The surface to be covered is a mostly helical patch of nonpolar and charged side chains on a winged helix DNA-binding domain-containing protein from Methanococcales. The binder is an 86-residue helical minibinder.

Target sequence: MFLKVLSKKNTKEVLYLLEKNEELYFSQLLNETGAFKSNLSNLINELIDFGLISKREEAEELKQQKIPKVYYKLTNVGKEALKIYEIEQNLEKLKKSNE

Starting binder: NLSPKEIEEQIRSVRREIIRFRTEFLRMVYEFAKRKLAGEGSKDPARIETIYKKIEKYLKMAEKEKDPNVAEVIIAIIDDLLDQLN

This is the structural model for those sequences.
Amino acid sequence: MFLKVLSKKNTKEVLYLLEKNEELYFSQLLNETGAFKSNLSNLINELIDFGLISKREEAEELKQQKIPKVYYKLTNVGKEALKIYEIEQNLEKLKKSNE
Amino acid sequence: NLSPKEIEEQIRSVRREIIRFRTEFLRMVYEFAKRKLAGEGSKDPARIETIYKKIEKYLKMAEKEKDPNVAEVIIAIIDDLLDQLN
């Protein structure tokens, strides 16, 4: 199951987006991936359950009533998963070089 | 440019590296899952403990295995065992 989550279409994209942007809202991930809301929500929960990403809730303190904001960020485990994708990509390049 | 033999040697080396990373990754997931389940309380602690013992056994085997083809099989077994914890 866990290795299967790494193979899902949106997993790689979500992890790279969080590496590039450090922290993102759910709506930003939704806009960037183009995924269906329910599919992305289920994926995010899986990634949290497996410890690949973490969430942080933050009240909007500066402007108005406390409105919770939820940010997502890579964990160290999530950063390690990106290395797996990079190594697999290098393997594919070597295989092509070997005619 | 590398010779065909040198390319094959690099492919084997990269496969071992992938196996090492996947094995380490599965160990991290397992340790996280144990903490999560300990906080929730188990309805079937004997079954969960049996699965833990199997995961520990296969993780240790994967960590020592030098043949990538065998290690991939062991990794698939660990992945299935992790799924059984849900």

All structures and binding outcomes here are computed predictions, not measurements. Each variant is made from, and compared with, the reference, meaning the best design so far. Substitutions are always in the binder. The first reference is the starting design, whose position on the target is too uncertain to assign contacts.

Q: Hypothetically, would F to Y at position 25, in the first helix, make this binder worse or better at binding the target?

A: Worse, by prediction. Tyrosine adds a hydroxyl to the ring, but neither design is placed reliably, so contacts cannot explain the result.

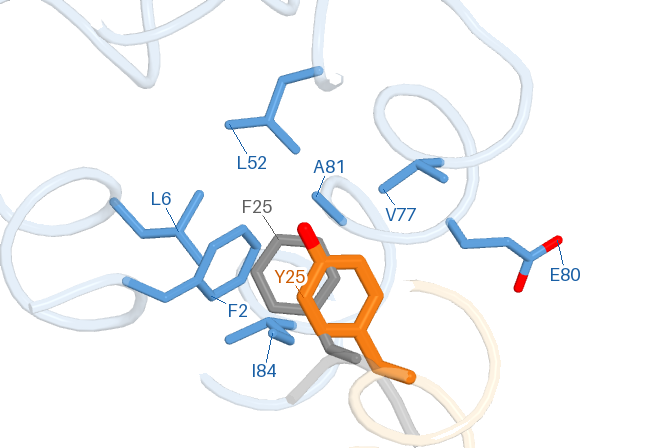
F to Y at position 25, with the old side chain gray, the new one orange and target residues, including L6, V77 and I84, blue. The close-ups each come from a single predicted structure, whose polar contacts are dashed; the text follows the consensus of the predictions, so the two can differ.

Q: Is the variant with D to V at position 79, in the third helix, a stronger binder than the reference?

A: No, it is predicted to be weaker. A branched nonpolar group replaces an acid, but the placement stays uncertain, and so does the cause.

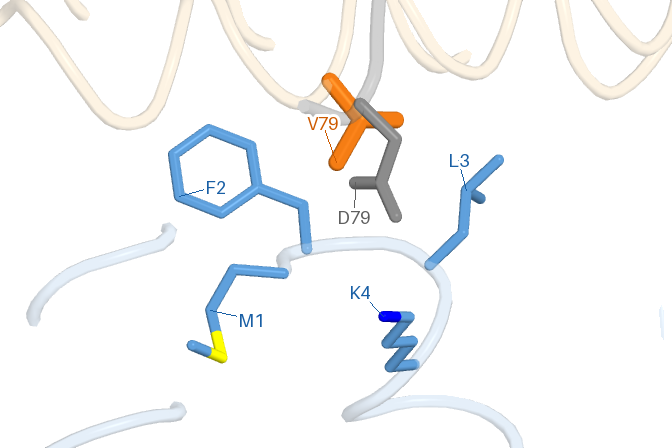
D to V at position 79, with target M1, F2, L3 and K4.

Q: Do I to M at position 11 and F to I at position 25, both in the first helix, render the binder less effective?

A: Yes, less effective as modelled. There is still no trustworthy pose, and neither substitution can be blamed alone.

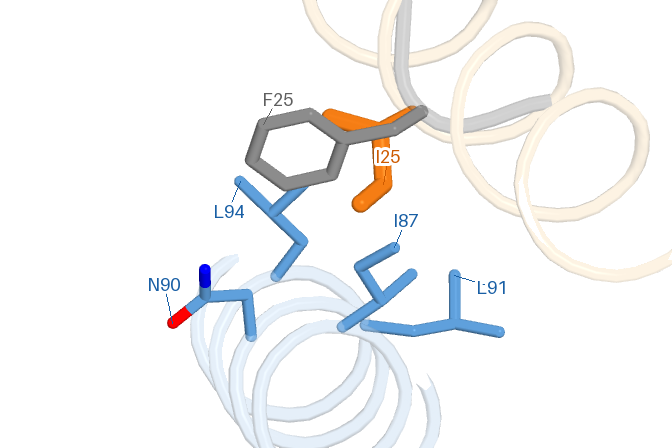
F to I at position 25, with the old binder laid onto the new pose beside target I87, L91 and L94.

Q: Would F to H at position 21, in the first helix, make binding worse or better?

A: Far better, by prediction, and this becomes the reference. The binder now has a well-defined pose, with H21 hydrogen bonding to target E80 and resting against target I87. Histidine keeps a flat ring while offering the acid a polar partner, which phenylalanine cannot do, and this probably helps locate the helix.

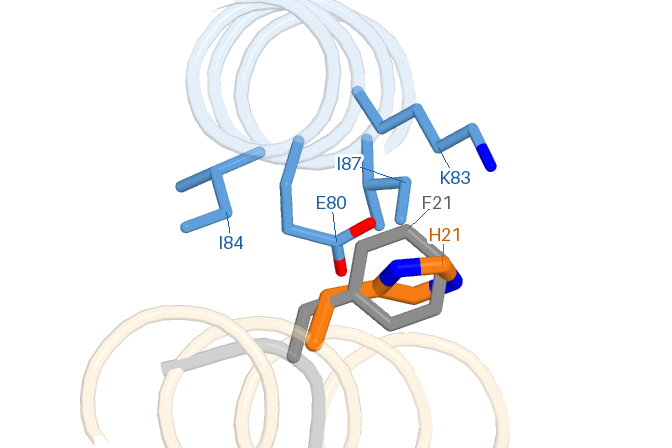
F to H at position 21, with target E80, K83, I84 and I87.

Q: In the first helix, binder Q10 touches target L94, and binder I11 touches target L91, L94 and K95. Do Q to I at position 10 and I to W at position 11 give a stronger binder?

A: No, a far weaker one in the prediction, with no dependable pose. Tryptophan may be too bulky for the space isoleucine fills, though its effect is not isolated.

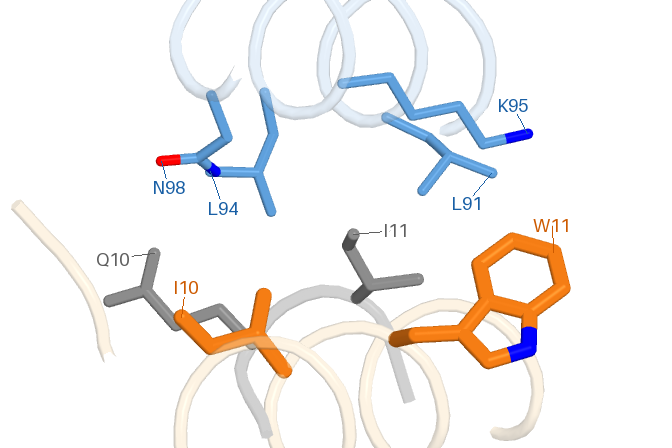
Q to I at position 10 and I to W at position 11, with target L91, L94, K95 and N98.

Q: Binder I18, in the first helix, lies against target I87, E88 and L91. Does I to L at position 18 render the binder less effective?

A: No, it is modelled as more effective, and L18 joins H21 in the reference. Leucine keeps target I87 and E88, while both it and binder R15 lose target L91. The contacts do not explain the gain; leucine's greater preference for helices may contribute.

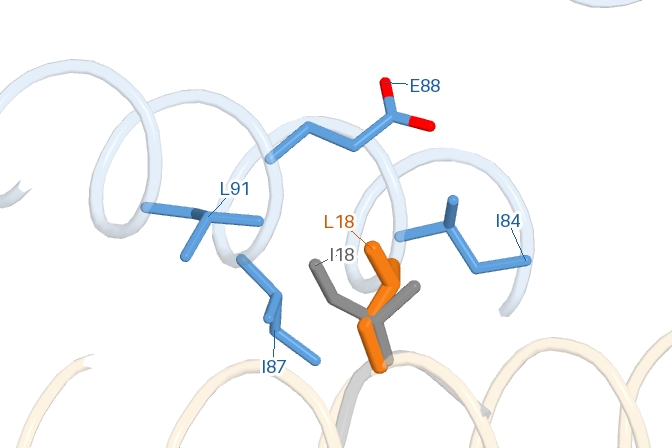
I to L at position 18, with target I84, I87, E88 and L91.

Q: Binder I7, early in the first helix, meets target N98. Binder D79 touches target M1 and L3 and hydrogen bonds to the backbone of target F2 and L3. Would I to S at position 7 with D to F at position 79 make binding worse or better?

A: Neither, as computed, so the reference stays. S7 hydrogen bonds to target N98, F79 lies against target F2, L3 and L6, and binder D83 picks up the bond to target F2. The new interactions may offset the lost ones.

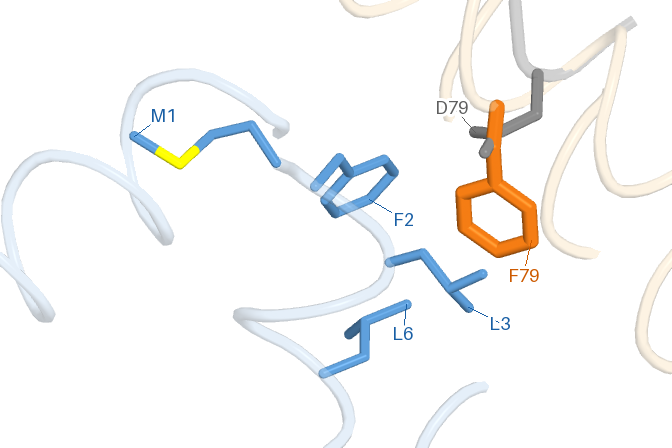
D to F at position 79, with target M1, F2, L3 and L6.

Q: Toward opposite ends of the first helix, binder P4 grazes target N98 and binder F32 covers target F50 and G51. Is the variant with P to E at position 4 and F to A at position 32 stronger than the reference?

A: No, predicted binding is weaker. E4 remains peripheral, and A32 makes no lasting contact. Losing the ring is the likelier cause, although the substitutions come together.

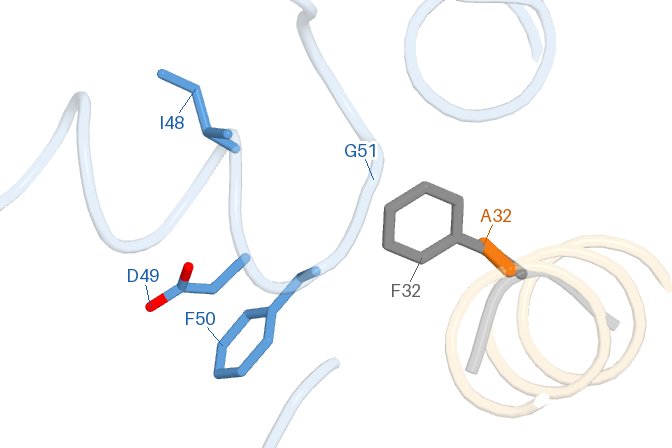
F to A at position 32, with target I48, D49, F50 and G51.

Q: Binder V29, in the first helix, leans on target F2. Does V to D at position 29 render the binder less effective?

A: Yes, far less effective by prediction, and its placement becomes uncertain. Shielding a charge from water is costly, which probably makes aspartate a poor match for this nonpolar patch.

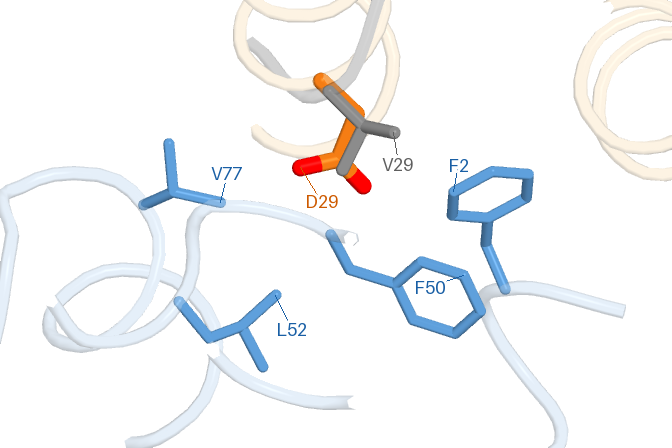
V to D at position 29, with the variant laid onto the earlier pose beside target F2, F50, L52 and V77.

Q: Binder V14, in the first helix, contacts target L91 and L94. Hypothetically, would V to L at position 14 make binding worse or better?

A: Neither better nor worse in the model, so valine stays. Leucine also reaches target I87 and N90, while binder Q10 loses target L94. The longer reach brings no evident advantage.

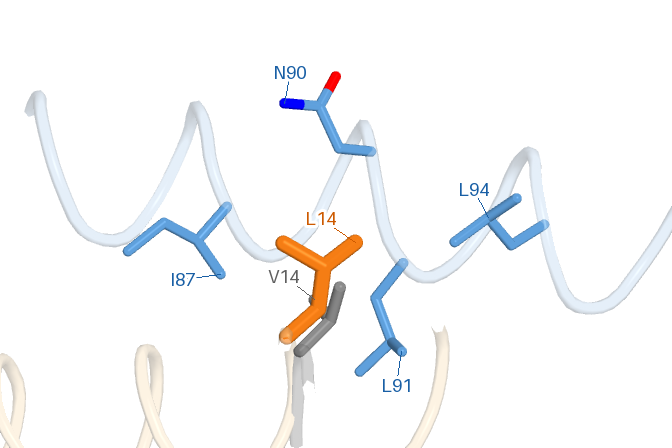
V to L at position 14, with target I87, N90, L91 and L94.

Q: Binder F25 nestles among target F2, L3, L6, L52, V77, E80, A81 and I84, while binder D79 bonds to the backbone of target F2 and L3. Do F to Y at position 25 and D to L at position 79 give a stronger binder?

A: No, predicted binding is far weaker, and the pose is no longer reliable. Burying a hydroxyl and removing backbone hydrogen bonds could each be costly, but their shares cannot be separated.

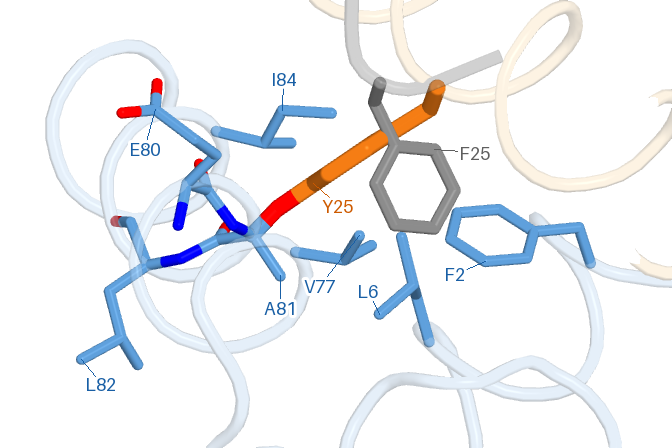
F to Y at position 25, with target F2, L6, V77, E80 and I84.

Q: Binder R22, in the first helix, touches target I84 and forms a salt bridge with target E88. Binder I75, in the third, just brushes target L3. Do R to M at position 22 and I to L at position 75 render the binder less effective?

A: No, it is computed to be more effective, and both enter the reference. M22 contacts target M1, F2, L3 and I84, L75 meets target F2, and binder V29 shifts from target F2 to F50. Nonpolar packing around the start of the target chain plausibly outweighs the lost salt bridge, with credit going to the pair.

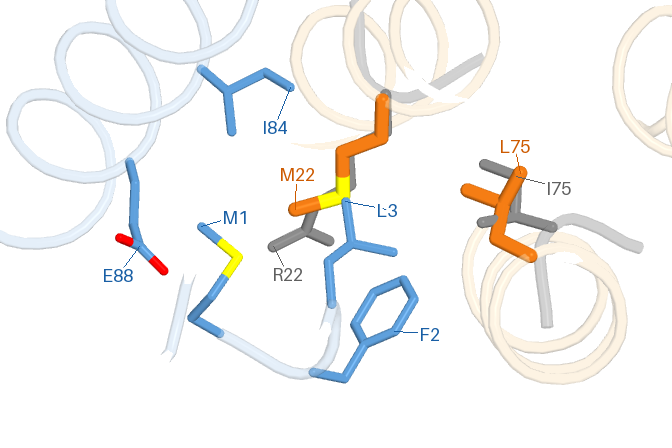
R to M at position 22 and I to L at position 75, with target M1, F2, L3, I84 and E88.

Q: Binder V14 rests on target L91 and L94, while binder Y52, in the second helix, has no consistent target contact. Would V to A at position 14 with Y to I at position 52 make binding worse or better?

A: Neither, by prediction, and neither is kept. A14 only skims the target and I52 still lacks a steady partner, suggesting that neither original side chain is essential.

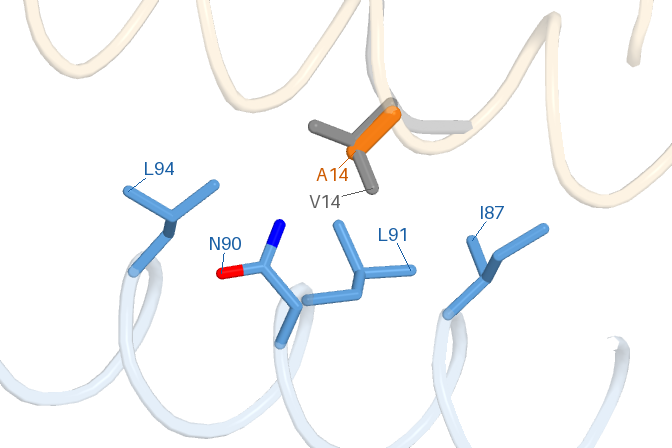
V to A at position 14, with target I87, N90, L91 and L94.

Q: Binder Q10 touches target L94. Is the variant with Q to R at position 10 stronger than the reference?

A: No, it is modelled as equivalent, and glutamine stays. Arginine touches the same leucine, and its charge finds no evident partner.

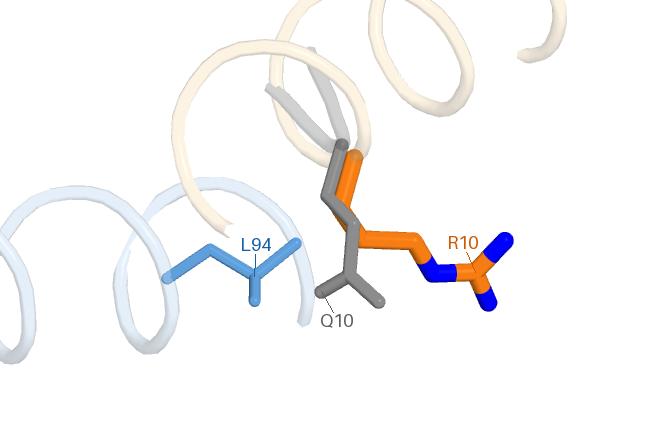
Q to R at position 10, with target L94.

Q: Binder E24 lightly brushes target E80, and its neighbour F25 fills the largely nonpolar pocket around target L6, V77 and I84. Do E to Q at position 24 and F to Y at position 25 render the binder less effective?

A: No, it is equally effective by prediction, and the reference stands. Y25 keeps most of the pocket contacts, Q24 takes over the one with target E80, and binder D79 loses a salt bridge to target K4. Tyrosine's cost apparently depends on its surroundings, perhaps on Q24 or the substitutions already kept.

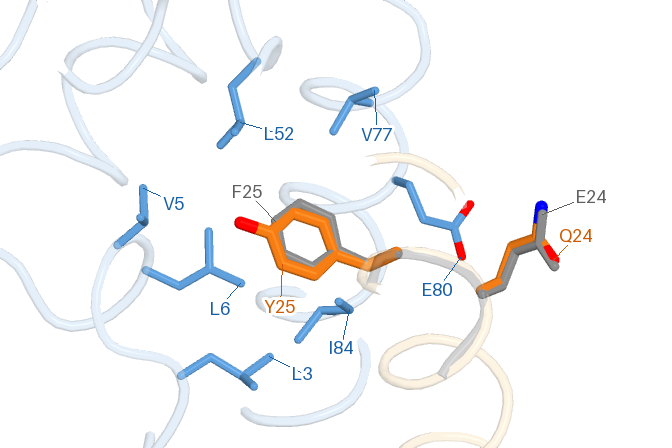
E to Q at position 24 and F to Y at position 25, with target L3, L6, V77, E80 and I84.

Q: Binder V14 still meets target L91 and L94. With M22 and L75 now in the binder, would V to L at position 14 make binding worse or better?

A: Again neither, as computed, and it is not kept. Leucine adds target N90 while binder Q10 loses target L94, possibly an even trade.

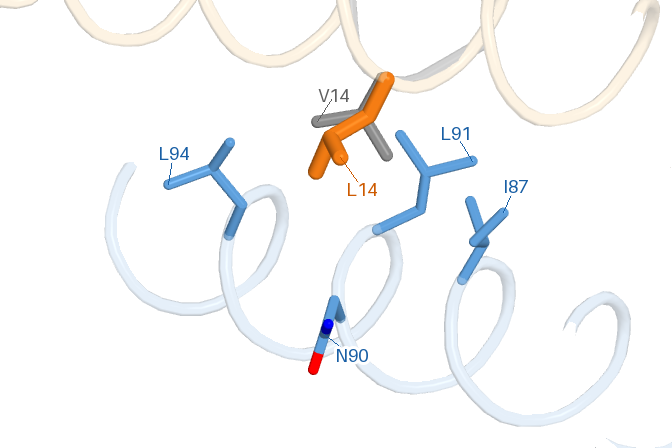
V to L at position 14, beside target I87, N90, L91 and L94.

Q: Binder L26, in the first helix, sits against target L3. Does L to F at position 26 give a stronger binder?

A: No, a weaker one in the model. F26 reaches target F2 as well as L3, but binder L18, M22 and F25 lose target I84, M1 and L3, respectively. The larger ring seems to disturb its neighbours' fit.

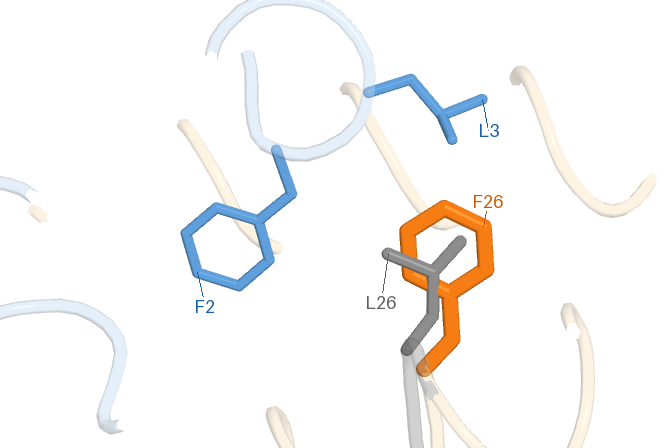
L to F at position 26, with target F2 and L3.

Q: Does V to I at position 14, where valine contacts target L91 and L94, render the binder less effective?

A: No, it is predicted to be equally effective, so the reference is unchanged. I14 keeps target L91, and binder I7 takes up target L94, which may compensate.

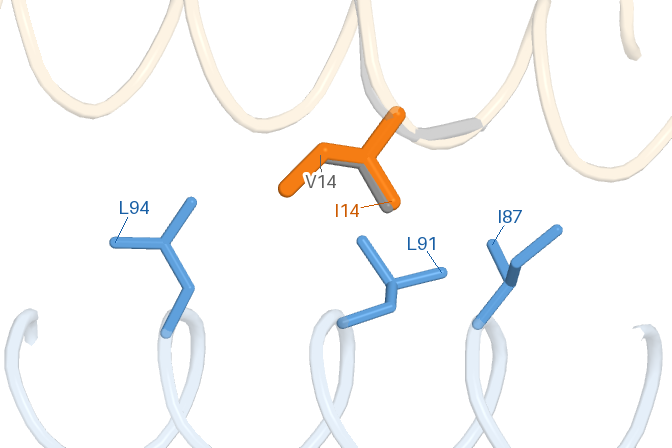
V to I at position 14, with target I87, L91 and L94.

Q: Binder F32 lies over target F50 and G51. Hypothetically, would F to H at position 32 make binding worse or better?

A: Neither, by prediction, and phenylalanine stays. Histidine keeps those contacts and hydrogen bonds to the backbone of target I48 and D49. Either ring appears to serve, and the new bonds may merely replace bonds to water.

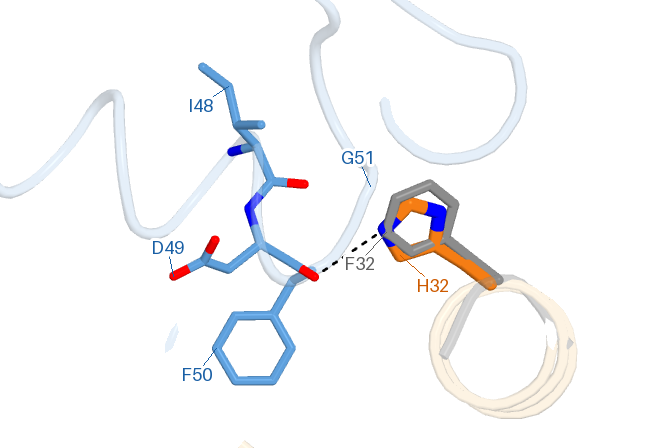
F to H at position 32, with target I48, D49, F50 and G51.

The best design overall carries I to L at position 18, F to H at position 21, R to M at position 22 and I to L at position 75. It is predicted to bind far better than the start, with a confidently modelled interface.

Final binder: NLSPKEIEEQIRSVRRELIRHMTEFLRMVYEFAKRKLAGEGSKDPARIETIYKKIEKYLKMAEKEKDPNVAEVILAIIDDLLDQLN

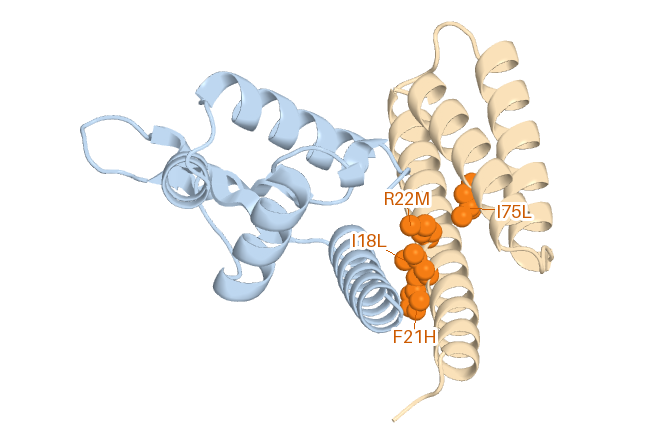
The whole final complex, with the target pale blue, the binder pale orange and the side chains that differ from the start as orange spheres.

Against this target, the predictions favor a long helix with a mainly nonpolar face and histidine at position 21 to bond with target E80, the largest single gain. On that face they favor leucine at 18 against target I84 and I87, phenylalanine at 25 in the pocket around target L6, L52 and V77, leucine at 26, a nonpolar residue such as valine at 29, and a ring at 32 over target F50. Binder I11 extends the face to target L91 and L94. Position 14 accepts several nonpolar sizes, and position 10 takes glutamine or arginine.

Around target F2, the favored pairing is methionine at 22 with leucine at 75, while binder D79, D80 and D83 form salt bridges with target K4.

The predictions argue against aspartate at 29, phenylalanine at 21 or 26 and, on evidence from pairs only, tryptophan at 11 or alanine at 32. Tyrosine at 25 and nonpolar residues at 79 are tolerated in some combinations, but no variant carrying them improves predicted binding.